The target was a DUF86 domain-containing protein from Flavobacteriales.

Target sequence: MKHNLGNLERINHILDAIEKIEIITENISMETFNSNMEKYLSVERLLEIIGEAANHISEEVLYDEDNSTPWKLIIGLRNILSHEYFRVDSKTIYQLATKDIVPLKKEILRIKNKLENN

Starting nanobody, numbered sequentially along the chain: EVQLLESGGGEVQPGGSLRLSCAASGFTFSDYAMSWYRQAPGKQREWVSHIFDNEGKYYAESVKGRFTISRDNAKNTLYLQMSSLRAEDTAVYYCARHEGALFGADRVWGQGTLVTVKP

Predicted structure:
């Protein structure tokens, strides 16, 4: 039996944030998103939560198979979104929320299933 | 058709420098985030550096301070200036175009260019 409760907790935080992003951005155009500060700021905070949670998952869990998910970039989202002098623009936030979230969710679900079955 | 072609690899002594180039065609280069990855013998491909379309730049901790990513949108070319090279930097280096801001579901890869740092 494998005891990964801390890693599973962080994985579930990522999934919860992803699912909230999906609700916020459902069928939204870039133009509509860019003009809606409430959605833009909410998605930005959710992406920050994803990066923070990923930073606390052990590398052995994240890199358990040959995959192309760039976890160092994903973990870096917190720094990109909250620490940089030049703020990431709303086009980039939209791309993260609508394009990058898709393969991220697929990979997180794979990792979750593996941990729950070990 | 989207194509990426890396060049500039070669053999170099420890402490030396190289500049890699990635020539892009078949898409509007300035609209896309780009990355450098590398794959050492017997290892998984790993992220090295990333540049956003607004030229925000990020580096893996192992190369920070030694490597500089840049782009020339007028020439559709991505660059990686490598300095203070070490044996552990030996790898095939790949450029990547991302569908999303970081990677997206449908990345495009180049063929790679070999960098060898002699022991």
């Amino acid at each position: 039996m494998k005891h990964n409760l801390g890693n599973l907790e962080r994985i579930n935080h990522i999934l919860d944030a992803i699912e909230k992003i999906e609700i916020i951005t459902e069928n939204i155009s870039m133009e509509t998103f860019n003009s809606n500060m409430e959605k833009y700021l909410s998605v930005e905070r959710l992406l920050e939560i994803i990066g923070e949670a990923a930073n606390h998952i052990s590398e052995e869990v994240l890199y358990d198979e040959d995959n192309s998910t760039p976890w160092k970039l994903i973990i870096g989202l917190r720094n990109i979104l909250s620490h940089e002098y030049f703020r990431v623009d709303s086009k980039t936030i939209y791309q993260l929320a609508t394009k990058d979230i898709v393969p991220l969710k697929k990979e997180i679900l794979r990792i979750k299933n593996k941990l729950e079955n070990n | 058709e989207v194509q990426l072609l890396e060049s500039g690899g070669g053999e170099v002594q420890p402490g030396g420098s190289l500049r890699l180039s990635c020539a892009a065609s078949g898409f509007t280069f300035s609209d896309y985030a780009m990355s450098w990855y590398r794959q050492a013998p017997g290892k998984q491909r790993e992220w090295v550096s990333h540049i956003f379309d607004n030229e925000g730049k990020y580096y893996a901790e192992s190369v920070k301070g030694r490597f500089t990513i840049s782009r020339d949108n007028a020439k559709n070319t991505l660059y990686l200036q490598m300095s203070s090279l070490r044996a552990e930097d030996t790898a095939v280096y790949y450029c990547a175009r991302h569908e999303g801001a970081l990677f997206g579901a449908d990345r495009v890869w180049g063929q790679g260019t070999l960098v060898t740092v002699k022991p």

All structures and outcomes described here were model predictions, and none came from experiment.

Our model suggested that phenylalanine in place of binder Leu102, together with isoleucine in place of Gly104, greatly hindered recognition of the target. In the starting design, both CDR3 residues hydrogen-bonded through their backbones to target Asp100, and Leu102 lay against target Leu73, Leu77 and Leu96. The variant could not be placed reliably. Added bulk may have crowded the loop, although neither mutation was tested alone. The starting design remained the baseline.

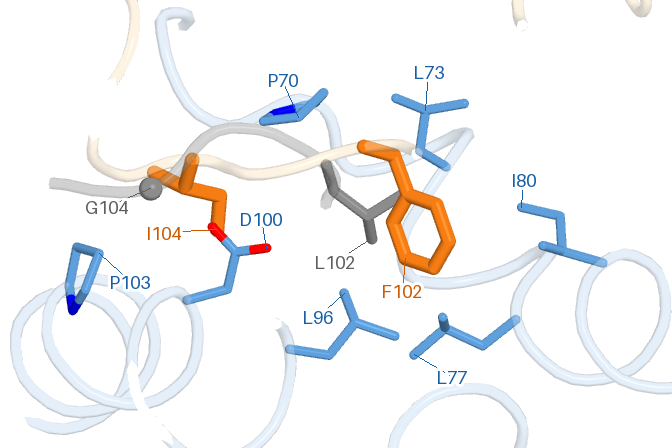
Phenylalanine and isoleucine (orange) in place of Leu102 and Gly104 (gray), with target residues in blue, including Leu73, Leu77, Leu96 and Asp100. Here and below, any dashes link polar atoms that lie close in one sampled model; the discussion ignores those that don't recur across predictions.

Glutamate in place of Arg107, in CDR3, was predicted to make binding stronger. The arginine had rested on target Ser68 and hydrogen-bonded to it, whereas the glutamate only grazed it. The backbone bond from binder Gly104 to target Asp100 also disappeared. These losses did not explain the improvement. The variant became the baseline.

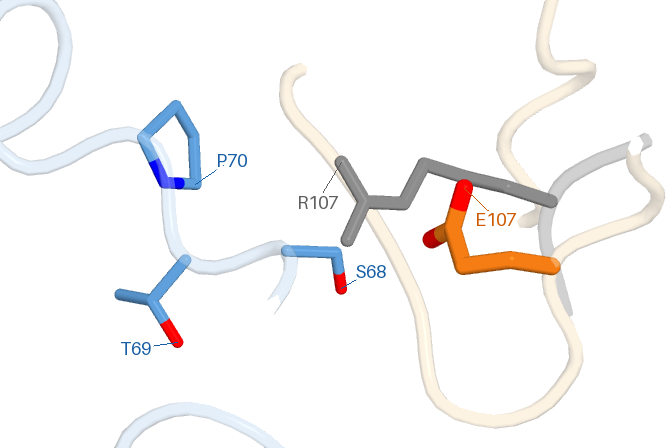
Glutamate in place of Arg107, with target Ser68, Thr69 and Pro70.

For lysine in place of Phe103 and valine in place of Gly104, the model output was severely impaired binding. Binder Phe103 had occupied a nonpolar patch formed by target Pro70, Ile74, Pro103 and Leu104, while Gly104 skimmed Pro103. No dependable binding mode emerged. A charged lysine would probably suit that patch poorly, but the valine could also have contributed. Both mutations were discarded.

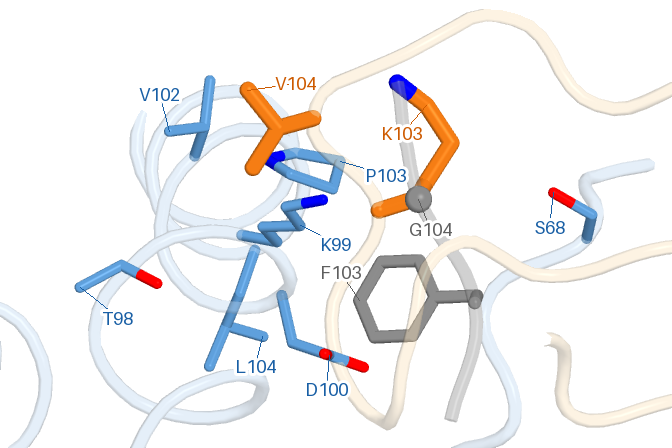
Lysine and valine in place of Phe103 and Gly104, overlaid on the baseline pose, with target Asp100, Pro103 and Leu104.

Next to the baseline, the variant with leucine in place of Asn54, in CDR2, was predicted to bind worse. The asparagine had lightly touched target Arg87 and Asp89. Leucine found no lasting partner, and the binder shifted on the target, suggesting that a nonpolar side chain was a poor match for this charged surface. Asn54 was retained.

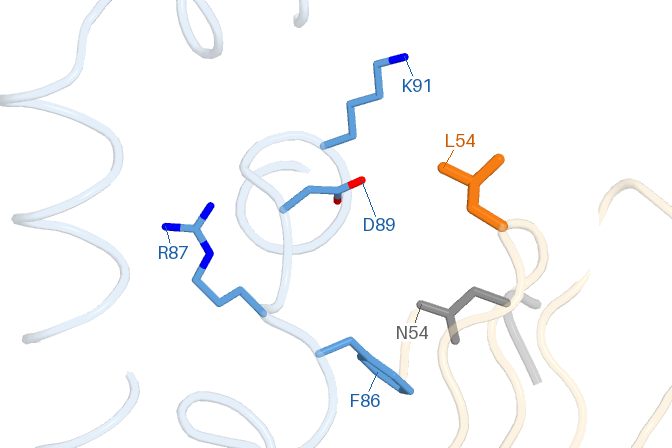
Leucine in place of Asn54, with target Phe86, Arg87, Asp89 and Lys91.

Our model suggested that tyrosine in place of binder Leu102 strongly hindered recognition. Leucine had nestled among target Leu73, Leu77 and Leu96, but with tyrosine the model settled on no clear arrangement of the complex. As with the earlier phenylalanine, a rigid aromatic ring may have been too large for this site. The baseline was unchanged.

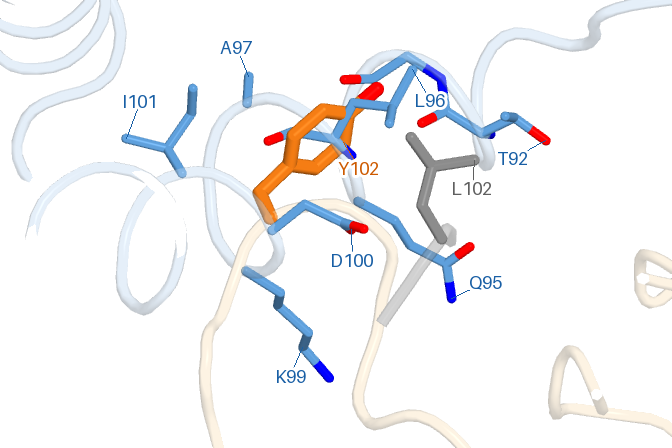
Tyrosine in place of Leu102, overlaid on the baseline pose, with target Gln95, Leu96 and Asp100.

On the next prediction, phenylalanine in place of Ala101, in CDR3, would make binding weaker. The ring kept alanine's contact with target Leu96 and also reached Thr92 and Gln95, while binder Glu61 gained a salt bridge to target Lys72. However, binder Phe52 lost target Thr92, and binder Asp53 lost its salt bridge to target Lys91. The larger residue appeared to compete with CDR2 for space, and it was not kept.

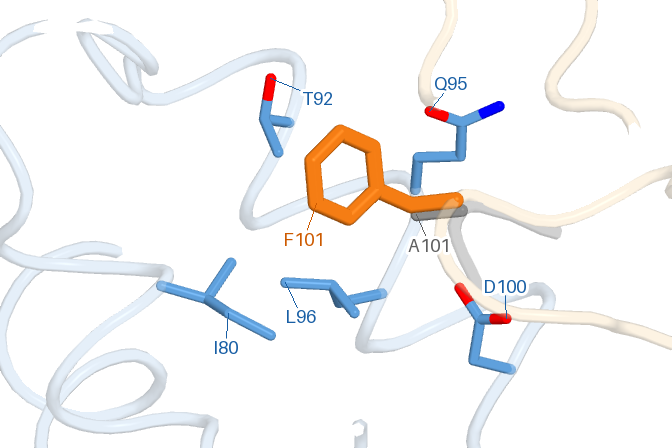
Phenylalanine in place of Ala101, with target Thr92, Gln95, Leu96 and Asp100.

For glycine in place of binder Asp53 and methionine in place of Ala101, the model returned impaired binding. Glycine removed the salt bridge to target Lys91. Methionine, like phenylalanine, spread from target Leu96 onto Thr92 and Gln95, and binder Phe52 again parted from Thr92. This was consistent with crowding at position 101, although the two effects could not be separated. Neither mutation was adopted.

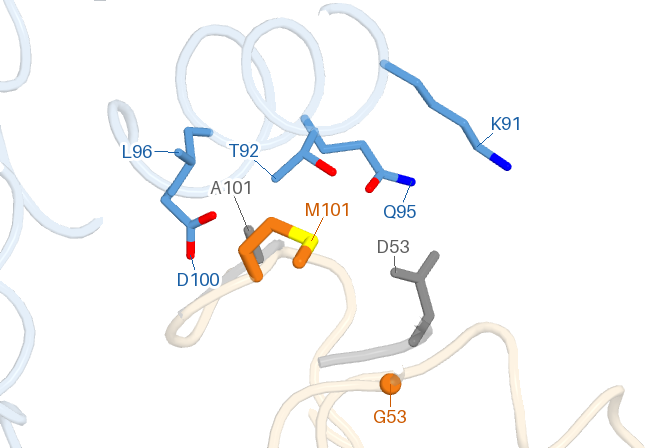
Glycine and methionine in place of Asp53 and Ala101, with target Lys91, Thr92, Gln95 and Leu96.

Relative to the baseline, the variant with glycine in place of Glu55 and threonine in place of Lys57 was predicted to bind better. Position 55 had no persistent target contact before or after, and position 57 stayed at the fringe of target Phe86. The contacts thus offered no explanation, though an indirect effect on the shape of CDR2 was possible. Both mutations were carried forward.

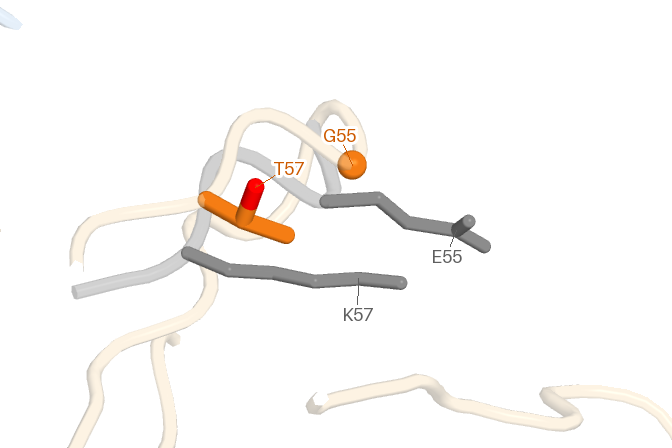
Glycine and threonine in place of Glu55 and Lys57, with no target residue near enough to be drawn.

Our model suggested that leucine in place of Tyr58, in CDR2, had little effect on recognition. Tyrosine had leaned on target Leu73 and Ile80, and leucine kept only Ile80. Binder Trp47 and His50 also lost their respective contacts with target Lys72 and Leu73. Nonpolar contact with Ile80 may have been sufficient at this position. The baseline kept Tyr58.

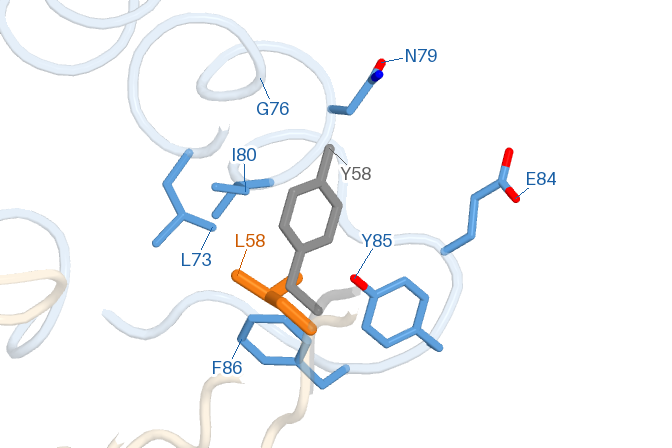
Leucine in place of Tyr58, with target Leu73, Gly76 and Ile80.

Aspartate in place of binder Asn54 was predicted to make binding much weaker. In the current baseline, the asparagine hydrogen-bonded to target Asp89. Aspartate lay against target Phe86 instead, and among other rearrangements binder Phe52 lost target Ile80. Exchanging an amide for a carboxylate removed a hydrogen-bond donor and probably introduced repulsion from Asp89. The mutation was rejected.

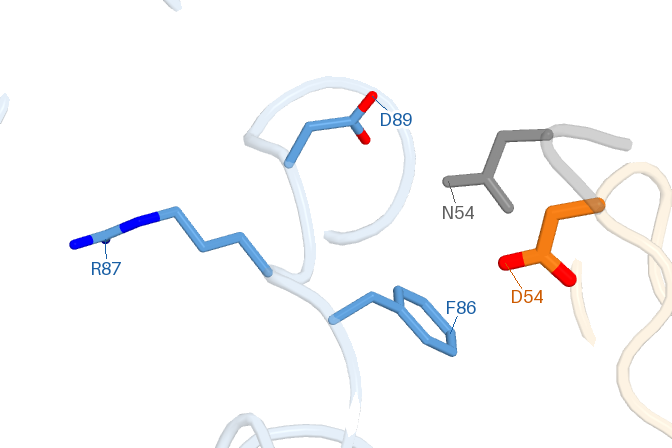
Aspartate in place of Asn54, with target Phe86, Arg87 and Asp89.

For tyrosine in place of Gly100, in CDR3, the model output was improved binding. Glycine had only brushed target Lys99 and Asp100, whereas tyrosine lay against both and reached Pro103. Binder Leu102 and Tyr58 also extended their contacts, although framework Gln44 lost a hydrogen bond to the backbone of target Tyr63. The ring plausibly covered surface that glycine had left open. This variant became the baseline.

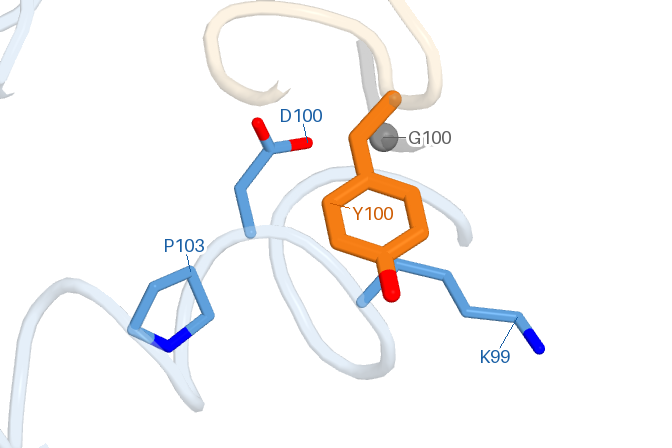
Tyrosine in place of binder Gly100, with target Lys99, Asp100 and Pro103.

Next to that baseline, the variant with histidine in place of Phe52 was predicted to bind far worse. This CDR2 phenylalanine had pressed against target Ile80, Phe86 and Thr92, and without it the position of the binder became uncertain. The smaller, more polar imidazole was probably a poor substitute on this largely hydrophobic surface. Phe52 was retained.

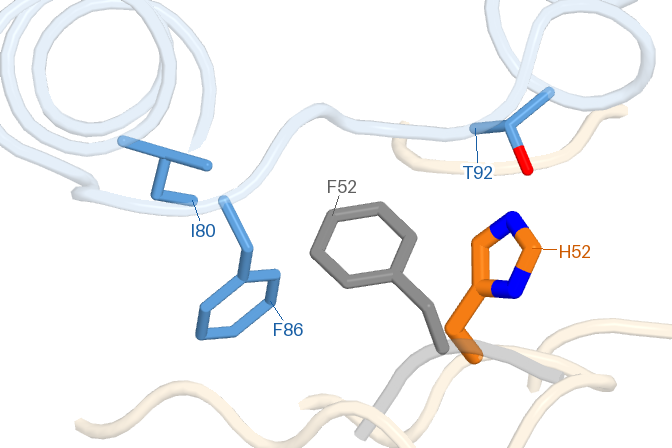
Histidine in place of Phe52, with target Ile80, Phe86 and Thr92.

Our model suggested that phenylalanine in place of Asp106, in CDR3, hindered recognition. Both side chains sat against target Ser68, so the contacts did not account for the difference. A hydrophobic ring may have gained little beside a small polar residue. The mutation was dropped.

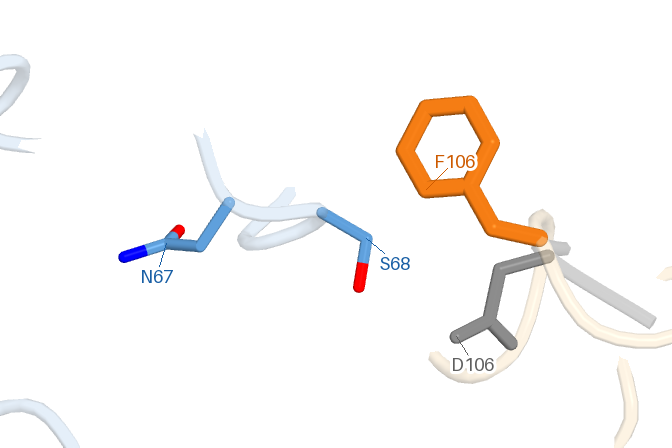
Phenylalanine in place of Asp106, with target Asn67 and Ser68.

According to the prediction, aspartate in place of Tyr59, in CDR2, would make binding stronger. Neither residue engaged the target consistently, but binder Phe52 gained a contact with target Val88. Any benefit was therefore likely to be indirect, perhaps through a small adjustment of the loop. The mutation joined the baseline.

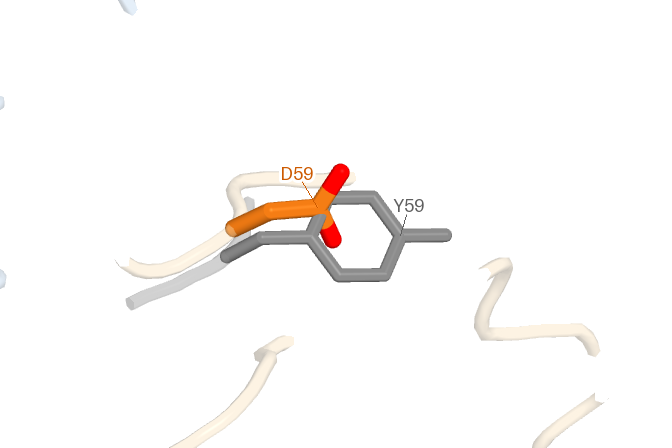
Aspartate in place of Tyr59, with no target residue close enough to be shown.

For histidine in place of binder Phe103, the model returned greatly impaired binding. Phenylalanine had contacted target Thr69, Pro70, Ile74, Asp100, Pro103 and Leu104, with its backbone bonded to Asp100. The variant yielded no trustworthy complex. This single mutation suggested that the site needed a large hydrophobic group, in keeping with the earlier lysine-containing variant. Phe103 stayed.

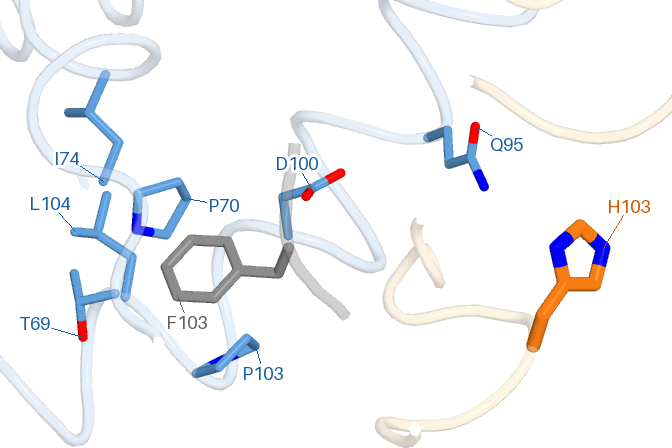
Histidine in place of Phe103, overlaid on the baseline pose, with target Pro70, Ile74, Pro103 and Leu104.

Compared with the baseline, the variant with leucine in place of binder Asp106 was predicted to bind worse. Packing against target Ser68 gave way to a backbone hydrogen bond. Binder Ala101 lost target Gln95 and Leu96, although Tyr58 and Leu102 gained contacts elsewhere. Together with the phenylalanine result, this pointed to a preference for a polar or charged residue at position 106. Leucine was not adopted.

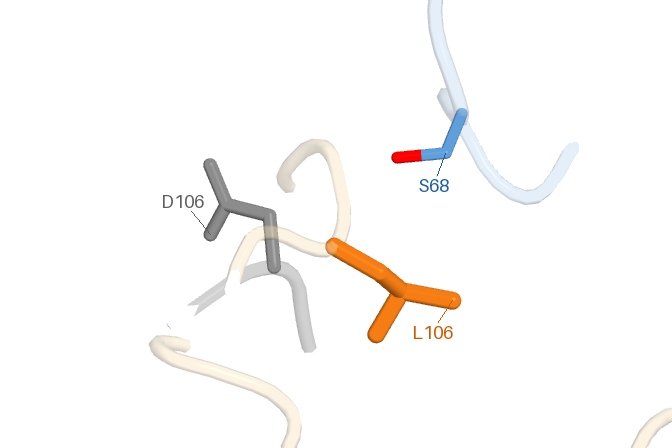
Leucine in place of Asp106, with target Ser68.

The best design overall carried Gly55, Thr57, Asp59, Tyr100 and Glu107. It was predicted to bind far better than the starting nanobody, and its interface was modelled with confidence.

Final sequence: EVQLLESGGGEVQPGGSLRLSCAASGFTFSDYAMSWYRQAPGKQREWVSHIFDNGGTYDAESVKGRFTISRDNAKNTLYLQMSSLRAEDTAVYYCARHEYALFGADEVWGQGTLVTVKP

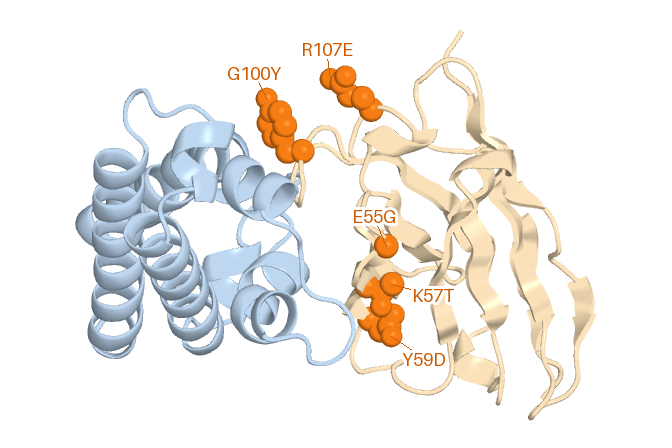
The whole final complex, with the target in pale blue, the binder in pale orange and side chains that differ from the start as orange spheres.

Taken together, the predictions favored a binder that set a hydrophobic CDR3 tip against the target's helices, with the backbone of residues 101 to 103 hydrogen-bonded to target Asp100. Binder position 102 preferred leucine against target Leu73, Leu77 and Leu96, and position 103 preferred phenylalanine against target Pro70, Ile74, Pro103 and Leu104. Beside them, a small alanine suited position 101, while position 100 benefited from a tyrosine over target Lys99 and Asp100.

In CDR2, the predictions favored phenylalanine at 52 against target Ile80, Val88 and Thr92, and a neutral amide at 54 beside target Arg87 and Asp89. Binder Asp53 supplied a salt bridge to target Lys91, although its value was never isolated, and position 58 accepted tyrosine or leucine against target Ile80. Binder Trp47 and His50 covered target Leu73 but were not varied. Gly55 with Thr57, as well as Asp59 and Glu107, were favored despite little direct contact. The models disfavored aromatic rings at 102, polar replacements at 52 or 103, bulk at 101, aspartate or leucine at 54, and hydrophobic residues at 106. Larger residues at Gly104 appeared only in poorly ranked double mutants, which left glycine as the cautious choice.